# Fitting a nanobody to an RlpA-like barrel

How can a binder grip a surface where acidic, basic and nonpolar side chains lie close together? Burying a charge costs it water, so polar pairing and packing must be solved together. This is the problem posed by our target, an RlpA-like protein with a double-psi beta-barrel domain.

Target: MNVLATSFADPADVAAFKRCKAKGKSDMACFKVGDNGIGKWGHNTAQEHTPMCALPRDVWKKAGKKGGDKVRVWRDNRSVVGILGDTMPLTANIKNGAGIDLNPAFAKALGFKPPFLTPVNWEWYTDVN

Starting nanobody: QVQLVESGGGPVEAGGSLRLSCAASGRTLSIKSMAWFRQAPGKEREFLSVLRLKTGSTSIADSVKGRFTMSRDPAKITVYLQMNGLKPEDTAVYYCAAGSSKFLTLPYDLEEYDDWGQGTQVTVSS

Predicted structure:
């Protein structure tokens, strides 16, 4: 699937992140601005080492997927496998048009600098793929 | 999972006031929003109010604006609905709902909420 990837679906979180970064703090230290980082299924999405994403509620429900299921995201010459750790609203209810939300580990592995809103490809991943 | 328990309903005379409570338990760290809905007999479930837990900000339906106020306990995952100037048309079962989506632009959409309480009856007599 080709979609826009974002680091923050909420515009207020983008502004808060920028204010935090202006204080000289790291991307990871500023990632939690706005919430506790705990995803729908209990995952701590604010991690440096485990790529995690959020997908729209209608997308993972239609696919019969849930937290812990694997997702491959790629652009250019980088491809990263992570897990579904959180939910975005229904696709129709997402104002910035994002189709996937990437945590700091996912963004770092893909070479994205938060904040971003940029095209990626993604698919459900199984070890037999 | 999340369990939601409403309380504070009951009979009240027109013009009176009630304060509803909704206590959340279980996997509450995933909750990003809590909302109040109501359902009168023979009608669809109606959105009343939503509170975003990260900011404490609230939105309230125009039909009850000025009479109903939503708030939260700052120490725990409990929300309240203060209902003033009650009218017979406010008679309904009142439901609490919880959602886990980080950003909720259409709070009246029932599909955005993961967990629902059993409801509490409010009956307003004339």
């Amino acid at each position: 699937m080709n979609v826009l990837a974002t680091s923050f679906a909420d515009p207020a979180d983008v502004a808060a992140f920028k204010r935090c970064k202006a204080k000289g703090k790291s991307d990871m230290a500023c990632f939690k601005v706005g919430d506790n980082g705990i995803g729908k299924w209990g995952h701590n999405t604010a991690q440096e080492h485990t790529p995690m994403c959020a997908l729209p509620r209608d997308v993972w429900k239609k696919a019969g997927k849930k937290g812990g299921d694997k997702v491959r995201v790629w652009r250019d010459n980088r491809s990263v496998v992570g897990i579904l750790g959180d939910t975005m609203p229904l696709t129709a209810n997402i104002k910035n048009g994002a189709g996937i939300d990437l945590n700091p580990a996912f963004a770092k592995a893909l070479g994205f600098k938060p904040p971003f809103l940029t095209p990626v490809n993604w698919e459900w991943y199984t070890d037999v793929n | 999972q999340v369990q939601l328990v409403e309380s504070g309903g009951g009979p009240v005379e027109a013009g009176g006031s009630l304060r509803l409570s909704c206590a959340a338990s279980g996997r509450t760290l995933s909750i990003k929003s809590m909302a109040w809905f109501r359902q009168a007999p023979g009608k669809e479930r109606e959105f009343l109010s939503v509170l975003r837990l990260k900011t404490g900000s609230t939105s309230i339906a125009d039909s009850v604006k000025g009479r109903f106020t939503m708030s939260r306990d700052p120490a725990k995952i409990t929300v309240y609905l203060q209902m003033n100037g009650l009218k017979p048309e406010d008679t309904a079962v009142y439901y609490c709902a919880a959602g886990s989506s980080k950003f909720l632009t259409l709070p009246y959409d029932l599909e955005e909420y993961d967990d629902w309480g059993q409801g509490t009856q409010v009956t307003v007599s004339s």

All structures and binding effects here are computed, not measured. Numbering is sequential along each chain, without an antibody scheme. Each variant is compared with the parent, the best design so far. Replaced residues belong to the binder, and the residues they touch belong to the target.

## Across the three binding loops

In CDR1, Lys32 hydrogen-bonds to the Ile38 backbone. In CDR2, Lys54 pairs with Asp13 and rests on Gly34 and Asp35. What is the verdict on K32N/K54Y?

Prediction: Unfavourable, with much weaker binding. No reliable pose emerges. Removing positive charge near target aspartates may be responsible, but neither replacement is isolated.

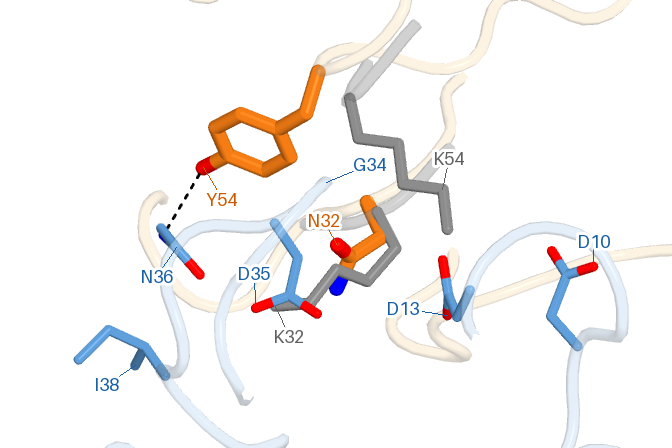
K32N/K54Y near target Asp13, Asp35 and Ile38, with old side chains gray, new ones orange and target residues blue. Here and below, any dashes link polar atoms that lie close in one sampled model; the text goes by what most predictions agree on, which may be fewer bonds.

Tyr108 in CDR3 has no lasting target contact. What is the expected effect of Y108G?

Prediction: Expected to enhance binding. Glycine makes no steady contact either, but binder Ser100 now hydrogen-bonds to target Arg57, and binder Lys102 reaches target Asp13 and Asp35. Perhaps the loop settles more freely. This variant becomes the parent.

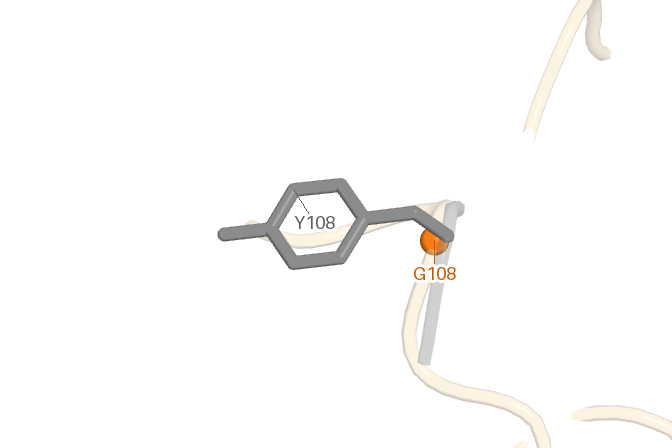
Y108G, with no target residue close enough to draw.

Arg52 in CDR2 has no steady partner. Glu112 in CDR3 pairs with Arg57, lies against Pro89 and Leu90, and hydrogen-bonds to Asn93 and the Leu90 backbone. Would ordering R52M/E112W give a better binder?

Prediction: No, a far worse one, with no dependable pose. Tryptophan cannot reproduce glutamate's charged network, a plausible cause, though R52M may contribute.

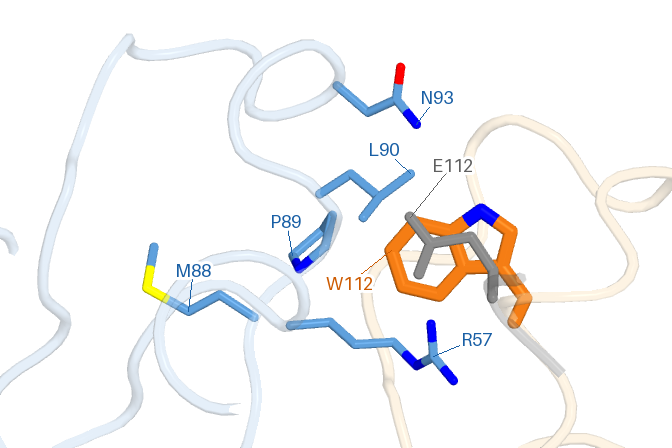
E112W beside target Arg57, Pro89, Leu90 and Asn93.

Lys54 now just rests on Gly34 and Asp35. What does K54S do to affinity?

Prediction: Leaves it about the same. Serine only grazes Gly34, suggesting that lysine's packing adds little. The parent stays.

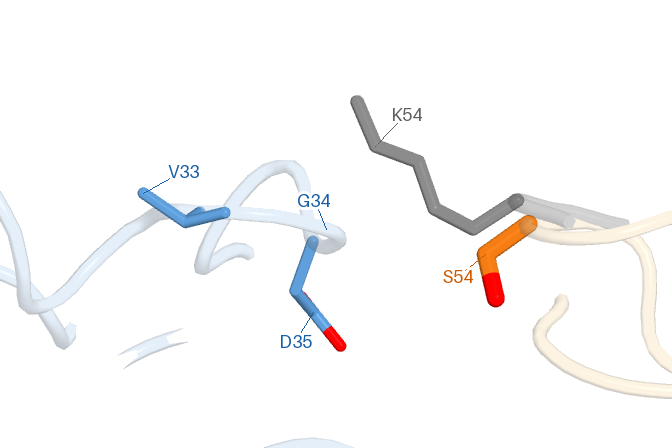
K54S near target Val33, Gly34 and Asp35.

## Around target Asp35

Lys32 hydrogen-bonds to Asn36 and the Ile38 backbone, while Asp109 in CDR3 brushes Leu90 and Asn93. Claim: K32R/D109Y beats the parent. Agree or disagree?

Prediction: Agree, it binds better. Arg32 forms salt bridges with Asp35 and Asp86 and a hydrogen bond to the Asp35 backbone, while Tyr109 packs against Leu90 and Asn93. Arginine's broad charged group and tyrosine's ring could both help. Both carry forward.

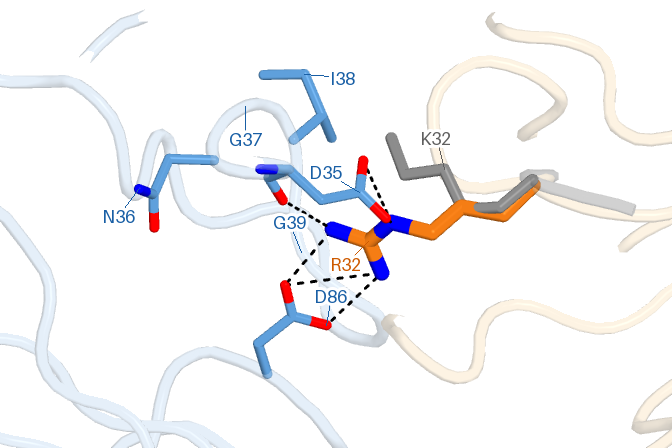
K32R among target Asp35, Asn36, Ile38 and Asp86.

In CDR3, Lys102 pairs with Asp101, lies against Asp35 and Asp86, and hydrogen-bonds to Asn36 and the Thr87 backbone. Leu106 touches Asn93 through both backbone and side chain. What is the verdict on K102R/L106T?

Prediction: Neutral, with binding essentially unchanged. Arg102 pairs with Asp35 and Asp101 and reaches Phe31, and Thr106 adds a hydrogen bond to Asn93. Binder Lys54 loses its bridge to target Asp13, so gains and losses may cancel. Neither replacement is kept.

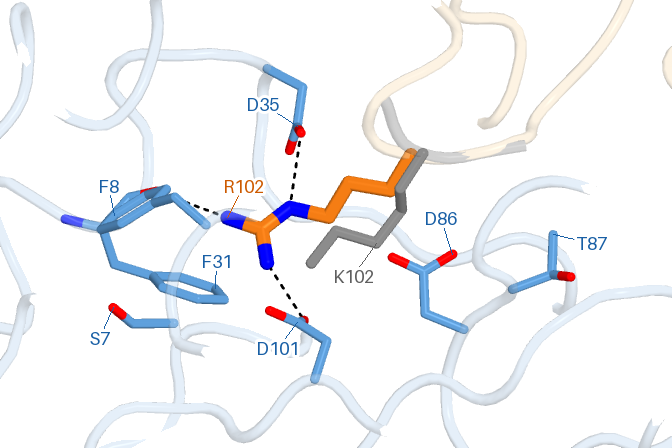
K102R near target Phe31, Asp35, Thr87 and Asp101.

Arg32 bridges Asp35 and Asp86. What effect should R32Q have?

Prediction: Expected to diminish binding sharply. Glutamine merely skims Asn36 and Ile38, and binder Lys102 loses its backbone bond to target Thr87. A shorter, neutral amide apparently cannot satisfy the aspartates.

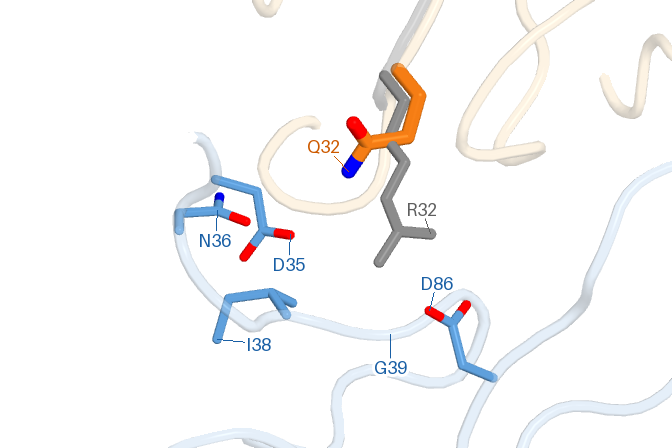
R32Q near target Asp35, Asn36, Ile38 and Asp86.

Phe103 in CDR3 lies against Ala9, Asp10, Asp35 and Asp101, while Leu106 still meets Asn93. Would F103S/L106D give a better binder?

Prediction: Yes, a better one. Ser103 touches just Ala9 and Asp10, Asp106 keeps the backbone bond to Asn93, and binder Thr105 gains hydrogen bonds to that asparagine. Removing a greasy ring from among carboxylates may help, though the credit cannot be divided. This is the new parent.

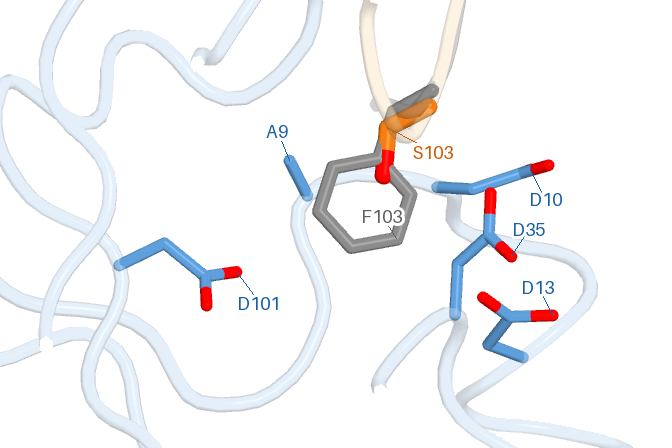
F103S beside target Ala9, Asp10, Asp35 and Asp101.

Ser30 in CDR1 rests on Lys40, and Arg32 pairs with Asp35 and Asp86. What does S30F/R32H do to affinity?

Prediction: Reduces it greatly. Phe30 settles on Ile38 and Gly42, while His32 bonds only to the Ile38 backbone. The lost salt bridges are a likely cause, although both positions change.

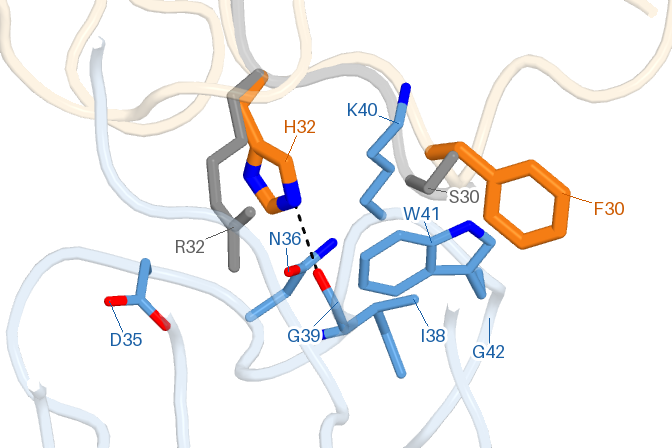
S30F/R32H near target Asp35, Ile38, Lys40 and Gly42.

## The Pro89–Asn93 loop and the CDR1 side

Arg27 in CDR1 has no steady contact, and Tyr109 covers Leu90 and Asn93. Claim: R27E/Y109R improves on the parent. Agree or disagree?

Prediction: Disagree; it binds far worse. Glu27 finds no partner, and Arg109 packs only on Leu90. A charged side chain may suit this patch poorly, but the charge reversal at 27 could also matter.

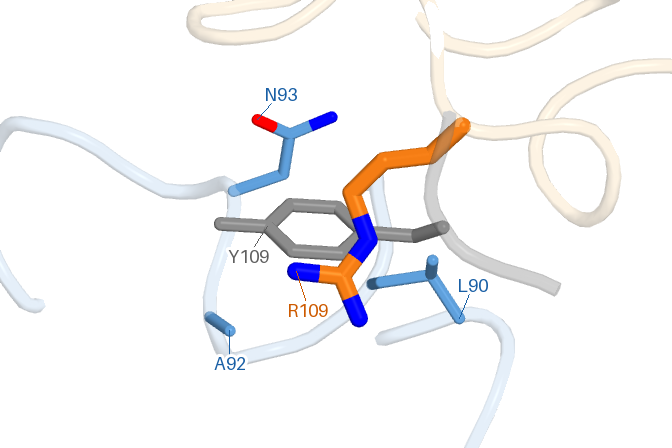
Y109R beside target Leu90, Ala92 and Asn93.

In CDR3, Ser101 hydrogen-bonds to Arg57 and touches Pro89, while Leu104 grazes Pro89 and Asn93. What is the verdict on S101E/L104S?

Prediction: Unfavourable, with weaker binding. Ser104 remains marginal. Glu101 gains a salt bridge to Arg57, but binder Glu112 loses its own, so the glutamates may compete for one partner.

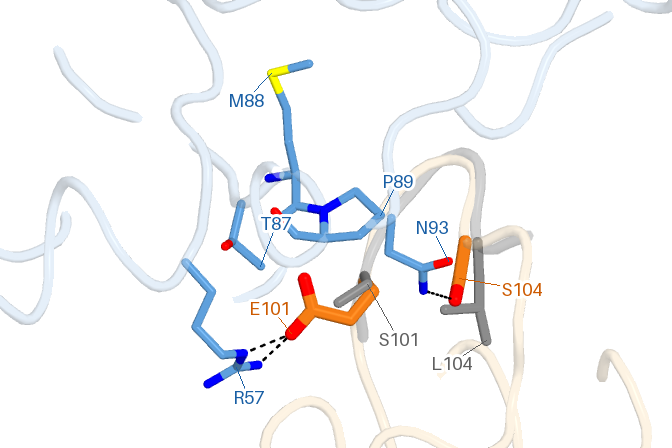
S101E/L104S near target Arg57, Pro89 and Asn93.

Arg32 again starts out paired with Asp35 and Asp86. What is the expected effect of R32H alone?

Prediction: Expected to weaken binding greatly. Histidine bonds to the Ile38 backbone instead, and binder Lys102 loses hydrogen bonds to target Asn36 and Thr87. Short and mostly neutral, histidine seems sufficient to explain the earlier S30F/R32H result.

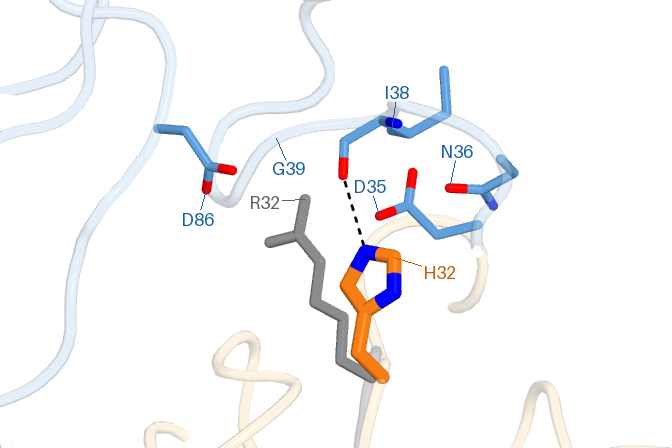
R32H near target Asp35, Ile38 and Asp86.

Arg27 lacks a steady partner, and Leu104 only brushes Pro89 and Asn93. Would R27V/L104F be worth ordering?

Prediction: No, it is a worse binder. Val27 makes no lasting contact, while Phe104 packs on Pro89 and Asn93. Binder Arg32 loses its bond to the target Asp35 backbone, hinting at a shifted fit, but the cause is unclear.

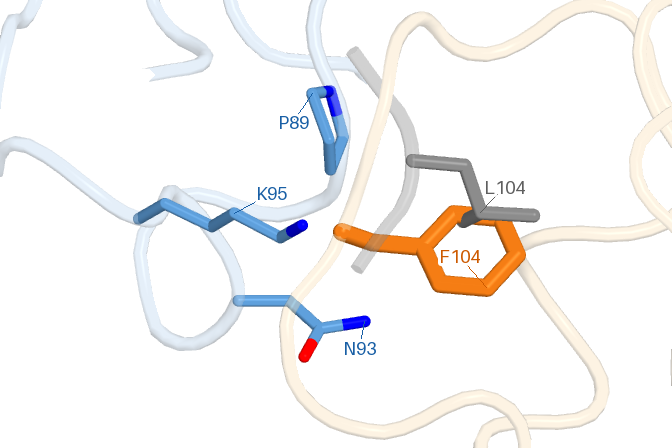
L104F beside target Pro89, Asn93 and Lys95.

Tyr109 lies across Leu90 and Asn93. What does Y109L do to affinity?

Prediction: Reduces it. Leucine keeps Asn93 but loses Leu90, suggesting that the broad ring spans this patch better.

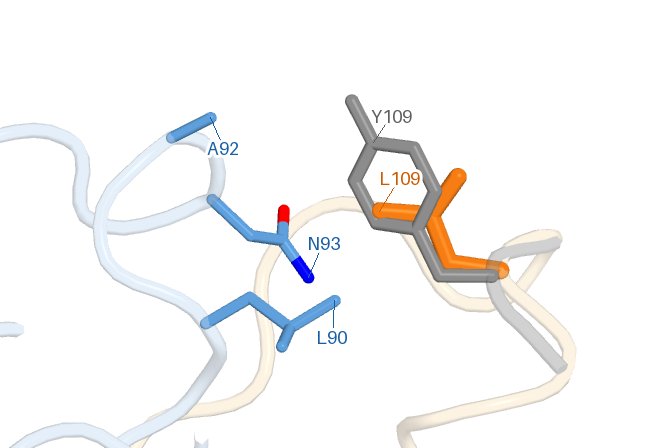
Y109L near target Leu90, Ala92 and Asn93.

Leu29 in CDR1 leans on Ile38. Claim: L29I outperforms the parent. Agree or disagree?

Prediction: Disagree; it is about equal. Isoleucine keeps the contact, so either nonpolar shape seems adequate. The parent stays.

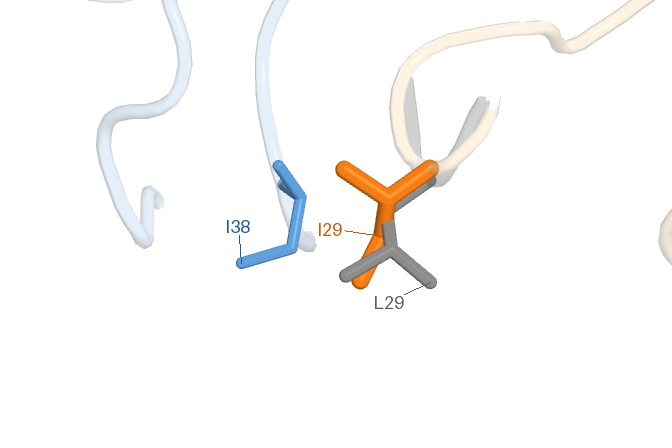
L29I against target Ile38.

## The whole interface

The best design carries K32R/F103S/L106D/Y108G/D109Y. It has a confidently modelled interface and is predicted to bind far better than the start.

Final nanobody: QVQLVESGGGPVEAGGSLRLSCAASGRTLSIRSMAWFRQAPGKEREFLSVLRLKTGSTSIADSVKGRFTMSRDPAKITVYLQMNGLKPEDTAVYYCAAGSSKSLTDPGYLEEYDDWGQGTQVTVSS

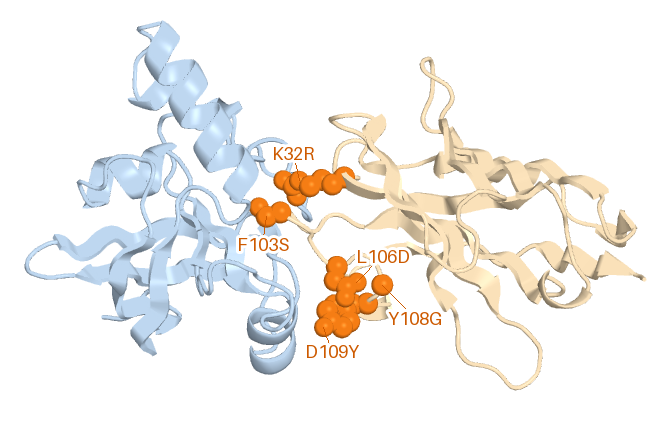
The final complex, with target pale blue, binder pale orange and changed side chains as orange spheres.

The predictions favor arginine at binder position 32, bridging target Asp35 and Asp86, and a positive side chain at 102 facing target Asp101. They favor tyrosine at 109, spanning target Leu90 and Asn93. Binder Glu112 and Asp114, retained from the start, pair with target Arg57, and Asp114 also with Lys40.

Glycine at binder position 108 is favored, as is Ser103 together with Asp106, while positions 29 and 54 tolerate the replacements tried singly. The models argue against glutamine or histidine at 32 and leucine at 109. Paired replacements more tentatively warn against tryptophan at 112 and another acid at 101, where a new salt bridge may simply displace an existing one.